# A minibinder against a phospholipase D family protein

A helical phenylalanine stood out at this site on the target, a phospholipase D family protein, with nonpolar side chains around it and lysine and arginine close by. A 71-residue minibinder was modelled against it and altered one substitution at a time, each made on the best sequence so far, the working design. All structures and outcomes here were computed, and none was measured experimentally.

Target sequence: MGTQGRIVFQELHHTRSFKGQFVAALTEPISSVTICSPFFDHLPAPFKDVIGFCNFMQKRGAQKIQIITRPPGSDRQAMTLEVAKILAAQGVEIFIRANPYLHAKMYHFEYERGHFRSFVGSANFTLGGFERNQELVAEMQGVGDDTACHRELDRMRSMNGAMPFNTWLANGTPTGDEGHV

Starting binder: MTKREKVAEKLIKINKKKGNDVLVKLHRLGDTQEDIELTVAELEEHRKEVSGEEKELIEEYLEIVKEEQEQ

Here is the predicted structure of the unmutated complex.
């Protein structure tokens, strides 16, 4: 339980305005960023891909970068094992959620002044999500560290459903549930 | 006051009139390499959607950045 928080701004975005507001989120000093996506692919310039995005954030002074995703290599568009190893080696925390199938997309920024900005919706961390597909994404901004956004991120990182990458790797790279319907 | 900053001020005026808040915020960023890279990426996309004076100013901005990076 942290400091009581408030969501003080909410907006819905289609793809173009989502990309614009995601870029706007990068215009203030960021202390931490969390990327939750089942899939990764190319990204728009200047990032090119998730490694480029994380490098960019680290060069701008982000102190913590976290990724919540499906098991590397488990799907055609899932993060590759090689990318996960590179990111982990440079200090990115990766949380693997294998069961049930992770399909959530959430991008959360904590700022040095104590406010936050979250994006939740249909857009994967891919060119499709930022430019090509018809997407719908909710943006929430607020203050404090105990809001619905924070509680969901804490749940998604918890050991009851997630493994840190190095634990997942040591456990033989389990791929998880293949999609029970 | 640098050449790049002078061009940026003109672009800020244009984009404020158009309500393009993202480009206004980007041109007000500092001079770190990362700030400039973010602005350049958005300007490369934006120049495809505009014409006339704004497009010429964007192209001038991008040329100044290229010259600065060639040192």
């Amino acid at each position: 339980m942290g400091t009581q928080g408030r969501i003080v701004f909410q907006e819905l975005h289609h793809t173009r305005s989502f990309k614009g507001q995601f870029v706007a989120a990068l215009t203030e000093p960021i202390s931490s960023v969390t990327i939750c996506s089942p899939f990764f692919d190319h990204l728009p310039a200047p990032f090119k891909d998730v490694i480029g995005f994380c490098n960019f954030m680290q060069k701008r002074g982000a102190q913590k970068i976290q990724i919540i995703t499906r098991p590397p290599g488990s799907d055609r568009q899932a993060m590759t094992l090689e990318v996960a190893k590179i990111l982990a080696a440079q200090g990115v925390e990766i949380f693997i959620r294998a069961n049930p199938y992770l399909h959530a997309k959430m991008y959360h920024f904590e700022y040095e002044r104590g406010h936050f900005r979250s994006f939740v919706g249909s857009a994967n961390f891919t060119l499709g999500g930022f430019e090509r597909n018809q997407e719908l994404v909710a943006e929430m901004q607020g203050v404090g560290d105990d809001t619905a956004c924070h509680r969901e991120l804490d749940r998604m990182r918890s050991m009851n459903g997630a493994m840190p990458f190095n634990t997942w790797l040591a456990n033989g790279t389990p791929t998880g549930d293949e999609g029970h319907v | 006051m640098t050449k790049r900053e002078k061009v940026a001020e003109k672009l800020i005026k244009i984009n404020k009139k158009k309500g393009n808040d993202v480009l206004v915020k980007l041109h007000r960023l500092g001079d770190t390499q990362e700030d400039i890279e973010l602005t350049v990426a958005e300007l490369e996309e934006h120049r495809k959607e505009v014409s006339g004076e704004e497009k010429e100013l964007i192209e001038e901005y991008l040329e100044i950045v290229k010259e600065e990076q060639e040192q």

In the starting model, the binder's helix 3 laid Leu38 and Ala41 on the nonpolar surface, while its Asp35 and Glu49 formed salt bridges with target Arg60 and Arg16, respectively. Helix 2 and the following loop ran along target Gly20, Val23 and Thr27.

## The nonpolar centre and helix 4

The first design, L38V, shortened a helix 3 leucine that rested against target Val23, Leu26, Pro46 and Phe56. It came out behind in the prediction, and leucine stayed. The variant could not be placed reliably on the target, perhaps because valine lacked the reach to span that patch.

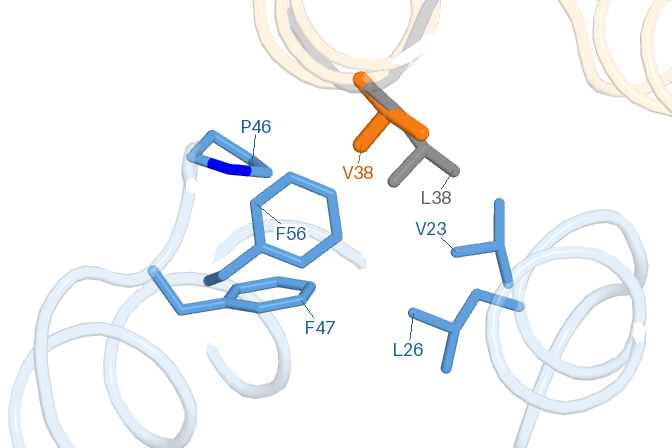
L38V is laid onto the earlier pose, with the old side chain gray, the new one orange, and target Val23, Leu26, Pro46, Phe47 and Phe56 blue. Dashes in these pictures mark polar contacts in a single prediction; only those that persist from model to model count as bonds in the text.

E63Q neutralized a helix 4 glutamate that had no lasting contact with the target. This design was inferior by the score and was dropped. Its binding geometry was uncertain, and the contacts offered no explanation.

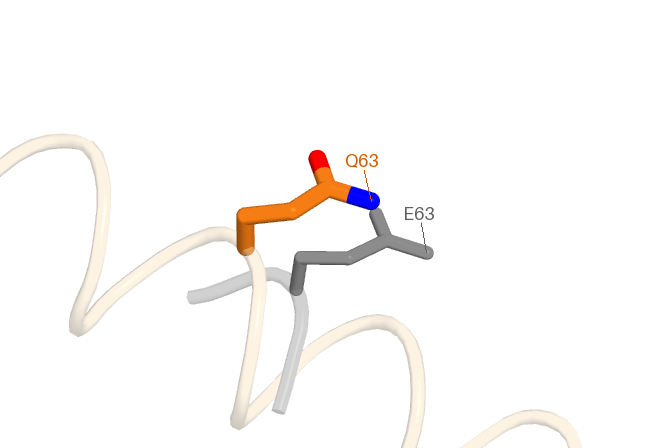
E63Q is shown with no target residue near enough to draw.

## The charged edge

E45D shortened a helix 3 glutamate that only grazed target Lys19. Predicted affinity was higher, and this became the working design. Asp45 formed a salt bridge with Lys19, although it also lay near the like charge of target Glu131. The shorter side chain probably held its carboxylate where attraction outweighed repulsion.

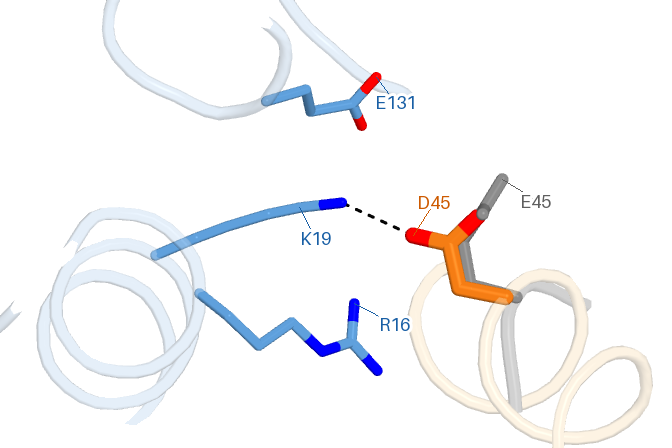
E45D is shown with target Arg16, Lys19 and Glu131.

## Helix 2 away from the target

L23M replaced a binder leucine that made no consistent target contact. The prediction was essentially unchanged, so leucine was retained. Met23 also stayed clear of the target. Elsewhere, binder Glu42 gained contact with target Val23 while binder Leu38 lost target Pro46, shifts that may have offset each other.

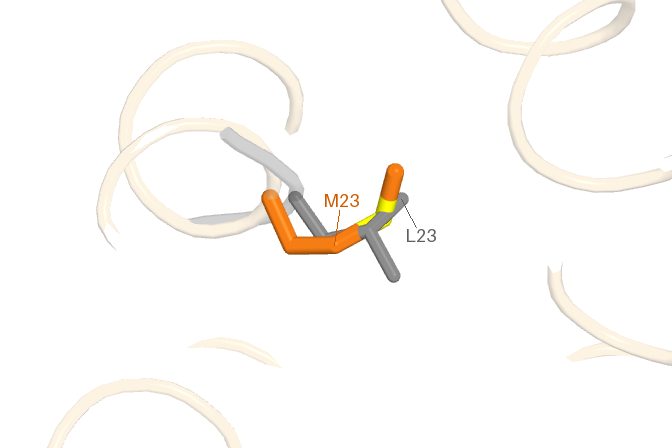
L23M is shown with no target residue in drawing range.

H27L put a nonpolar side chain in place of a histidine that likewise sat off the interface. It was superior by the score and was carried forward with E45D. Leu27 did not engage the target either, so contacts did not explain the gain, though leucine's preference for helices might have steadied helix 2.

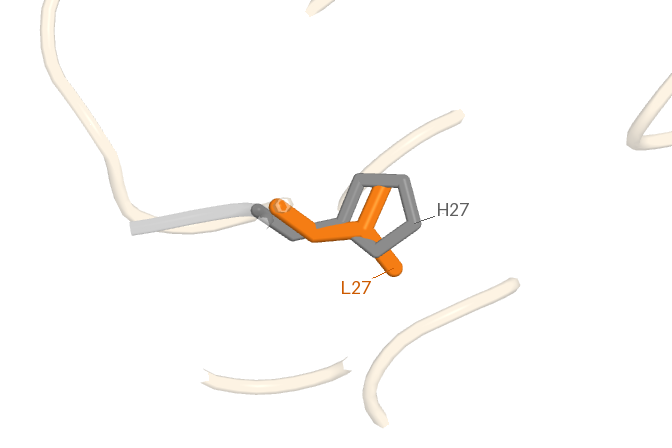
H27L is shown without any nearby target residue.

## The flanks of the nonpolar patch

A41R introduced a long, charged side chain where a helix 3 alanine lay against Ala45 in a target loop. Predicted affinity was far lower, and the substitution was discarded. No dependable binding arrangement emerged. The helix probably passed too close to the loop to accommodate arginine.

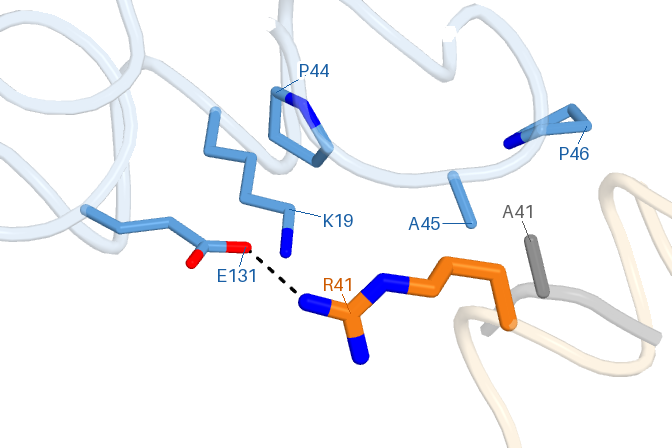
A41R is shown with target Lys19, Pro44, Ala45, Pro46 and Glu131.

In the binder loop after helix 2, L29F replaced a leucine that leaned on target Thr27. The substitution was expected to hurt and was not kept. Phe29 had no stable hold on the target, although binder Leu38 picked up target Phe47. The rigid ring apparently could not reproduce leucine's fit against the threonine.

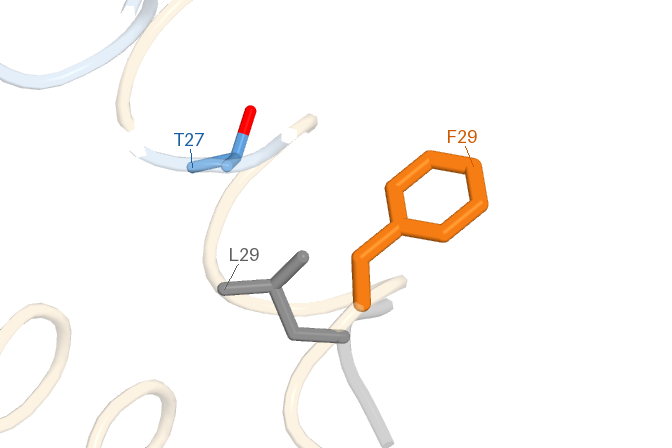
L29F is shown beside target Thr27.

L26F enlarged a helix 2 leucine that, in the working design, touched target Val23 and Thr27. It came out far behind in the prediction and was set aside. Phe26 kept both contacts and added target Ala24, so touching more of the target was no guarantee of a better fit. Its bulk may have hindered the seating of the neighbouring binder surface.

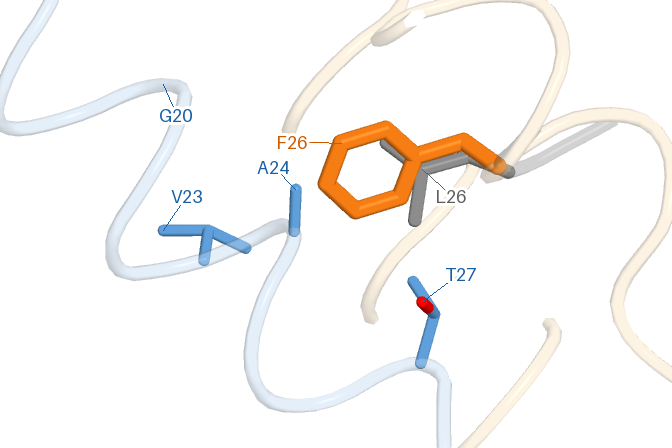
L26F is shown with target Gly20, Val23, Ala24 and Thr27.

A41Q exchanged the alanine facing target Ala45 for a longer, neutral residue. The design was markedly inferior by the score, and alanine remained. Gln41 contacted target Ala45 and Pro46, bringing a polar amide to nonpolar side chains. Together with the arginine result, this suggested a space suited to something small.

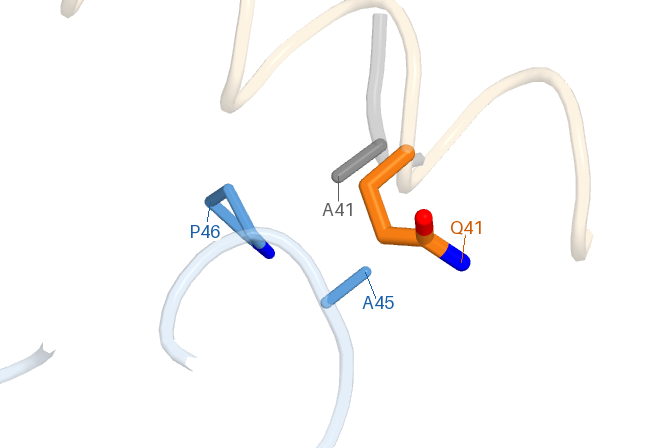
A41Q is shown against target Ala45 and Pro46.

## Helix 1

I14F placed an aromatic ring at a binder position with no regular target partner. Predicted affinity hardly moved, and the working design kept isoleucine. Phe14 found no partner either, consistent with a position outside the interface.

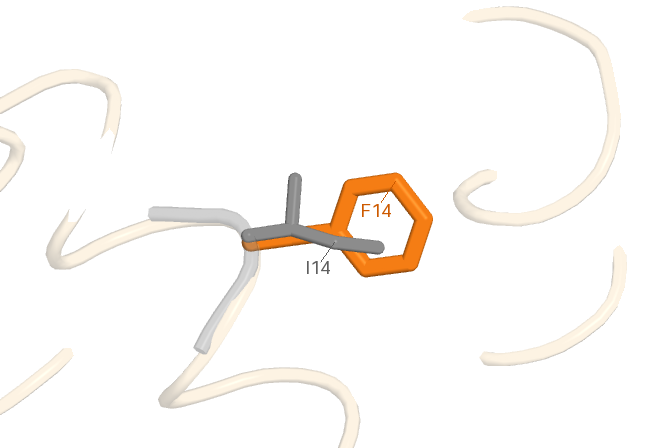
I14F is shown with no target residue close enough to include.

## Around target Val23 and Phe56

L26Y swapped the binder leucine on target Val23 and Thr27 for tyrosine. It was expected to hurt badly and went no further. The model could not settle on a placement for this variant. As with phenylalanine, an aromatic ring seemed too large for the space beside the target helix.

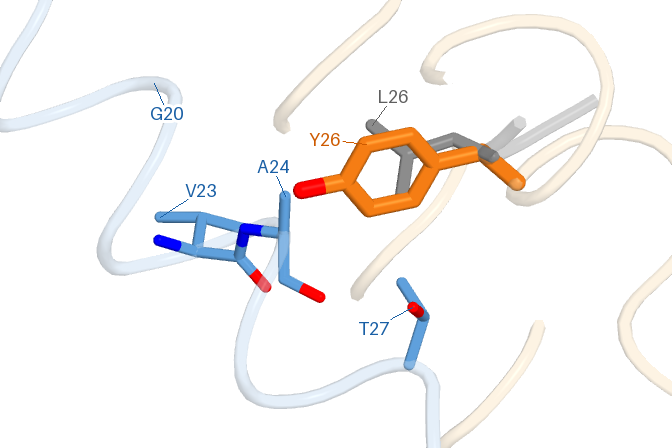
L26Y is shown with target Gly20, Val23, Ala24 and Thr27.

Near the start of helix 3, E34H replaced a glutamate lying against target Phe56, Lys59 and Arg60. Predicted affinity was much lower, so glutamate stayed. His34 touched the same residues, which pointed to chemistry as the likely cause: a mostly neutral ring would not complement the two basic side chains as a carboxylate could.

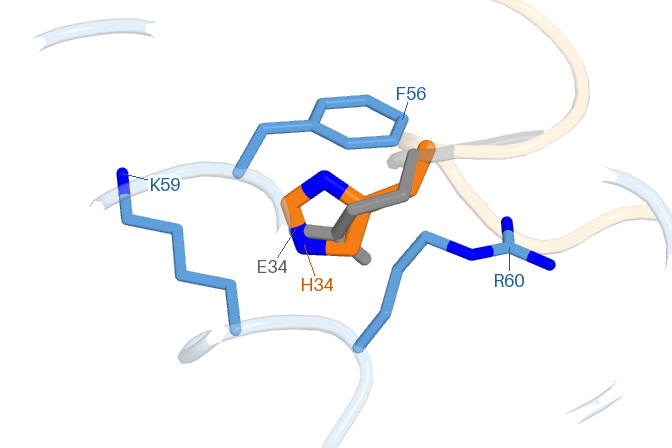
E34H is shown with target Phe56, Lys59 and Arg60.

One turn along, E37Y changed a glutamate that rested on target Pro46. This design came out behind in the prediction and was dropped. Aromatic rings often stack well on proline, but Tyr37 only brushed it, presumably because the helix presented the ring at an unsuitable angle.

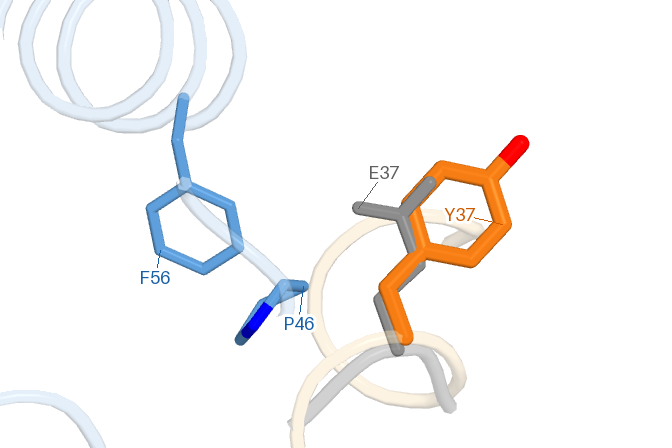
E37Y is shown with target Pro46 and Phe56.

L26V trimmed the binder leucine contacting target Val23 and Thr27. The design came out ahead in the prediction, and L26V joined E45D and H27L. Val26 itself only skimmed those residues, but binder Val22, Leu38 and Glu42 all gained contact with target Val23, while binder Glu37 left target Pro46. A smaller side chain probably let both helices settle around Val23, which would also fit the large losses with phenylalanine and tyrosine.

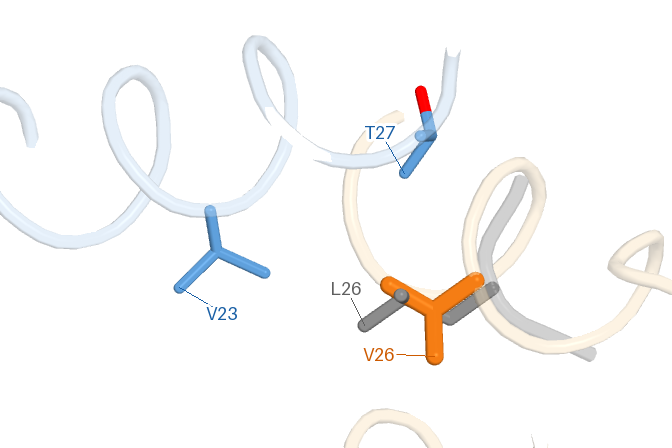
L26V is shown with target Val23 and Thr27.

E34W put tryptophan in place of the glutamate beside target Phe56, Lys59 and Arg60. It was inferior by the score and was not adopted. Trp34 kept Phe56 and Lys59 but lost Arg60. Both replacements at this position removed the negative charge, and ring packing apparently did not make up for it.

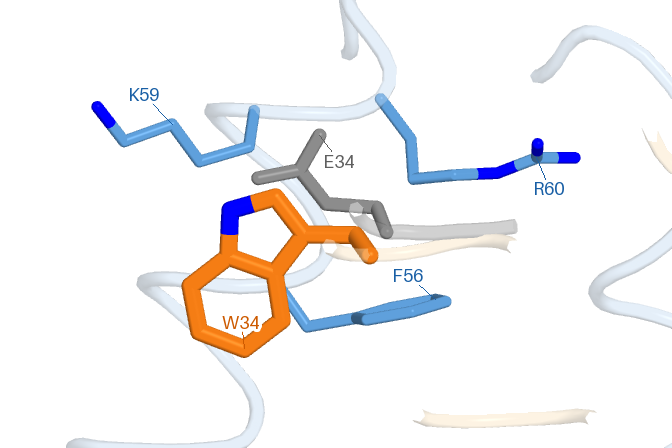
E34W is shown beside target Phe56, Lys59 and Arg60.

## The amino terminus and the start of helix 3

T2S removed a methyl group from a loop threonine that had no persistent target contact. The prediction was about level, and threonine was kept. Ser2 also lay off the interface, and although binder Glu37 regained target Pro46, this brought no evident benefit.

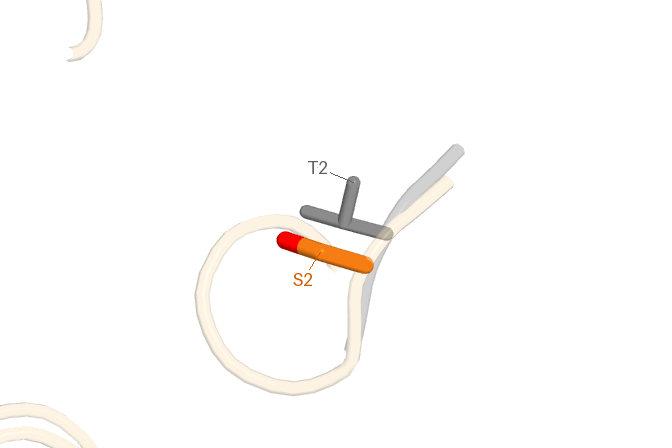
T2S is shown with no target residue nearby.

Q33P introduced proline early in helix 3, where glutamine had no fixed partner on the target. Predicted affinity was much the same, leaving the working design unchanged. Pro33 made no lasting contact, and binder Glu37 again reached target Pro46. Proline is often tolerated in a helix's first turn, which may be why it cost nothing apparent.

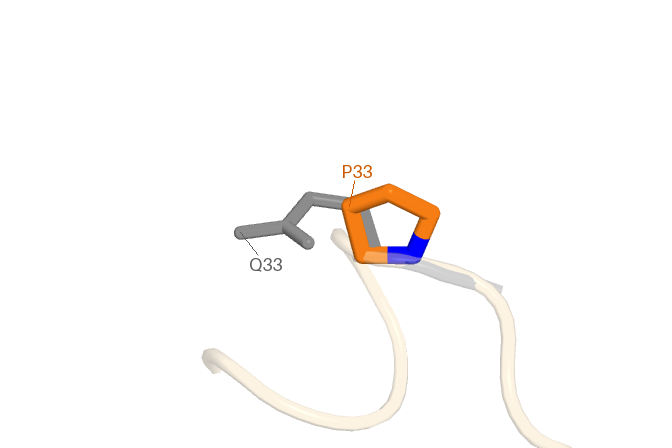
Q33P is shown with no target residue within drawing distance.

## The whole interface

The best design overall was L26V + H27L + E45D. It was far superior to the starting binder by the score, and its interface was modelled with confidence.

Final binder: MTKREKVAEKLIKINKKKGNDVLVKVLRLGDTQEDIELTVAELEDHRKEVSGEEKELIEEYLEIVKEEQEQ

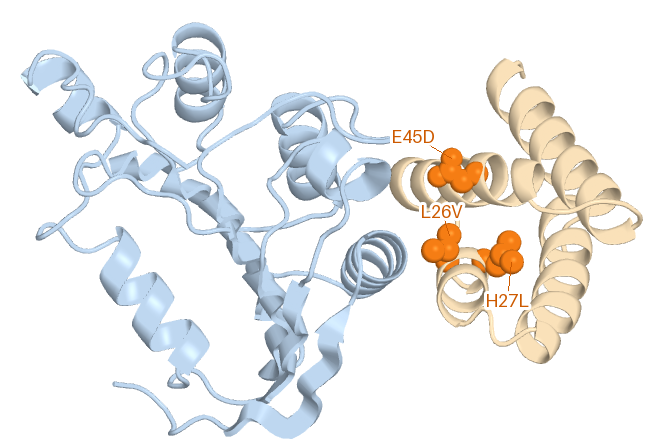
The final complex is shown with the target pale blue, the binder pale orange, and the side chains of L26V + H27L + E45D as orange spheres.

The predictions favored a closely fitted nonpolar centre. Binder position 38 was best served by leucine, which reached target Val23, Leu26, Pro46 and Phe56. Beside it, small side chains were preferred: alanine at binder position 41 against the target loop, and valine at 26, with binder Val22 and Glu42 meeting target Val23. Leucine suited binder position 29, on target Thr27, and was also favored at 27 for reasons the contacts did not reveal.

Around that centre, the predictions favored acidic binder residues facing the target's basic ones: Glu34 along Phe56, Lys59 and Arg60, and the short Asp45 paired with Lys19. The salt bridges from binder Asp35 to target Arg60 and binder Glu49 to target Arg16 appeared in both starting and final models, though neither was probed by substitution. The changes to avoid in the binder were shortening Leu38, placing long side chains at 41, putting aromatic rings at 26, 29 or 37, and trading the acid at 34 for a ring.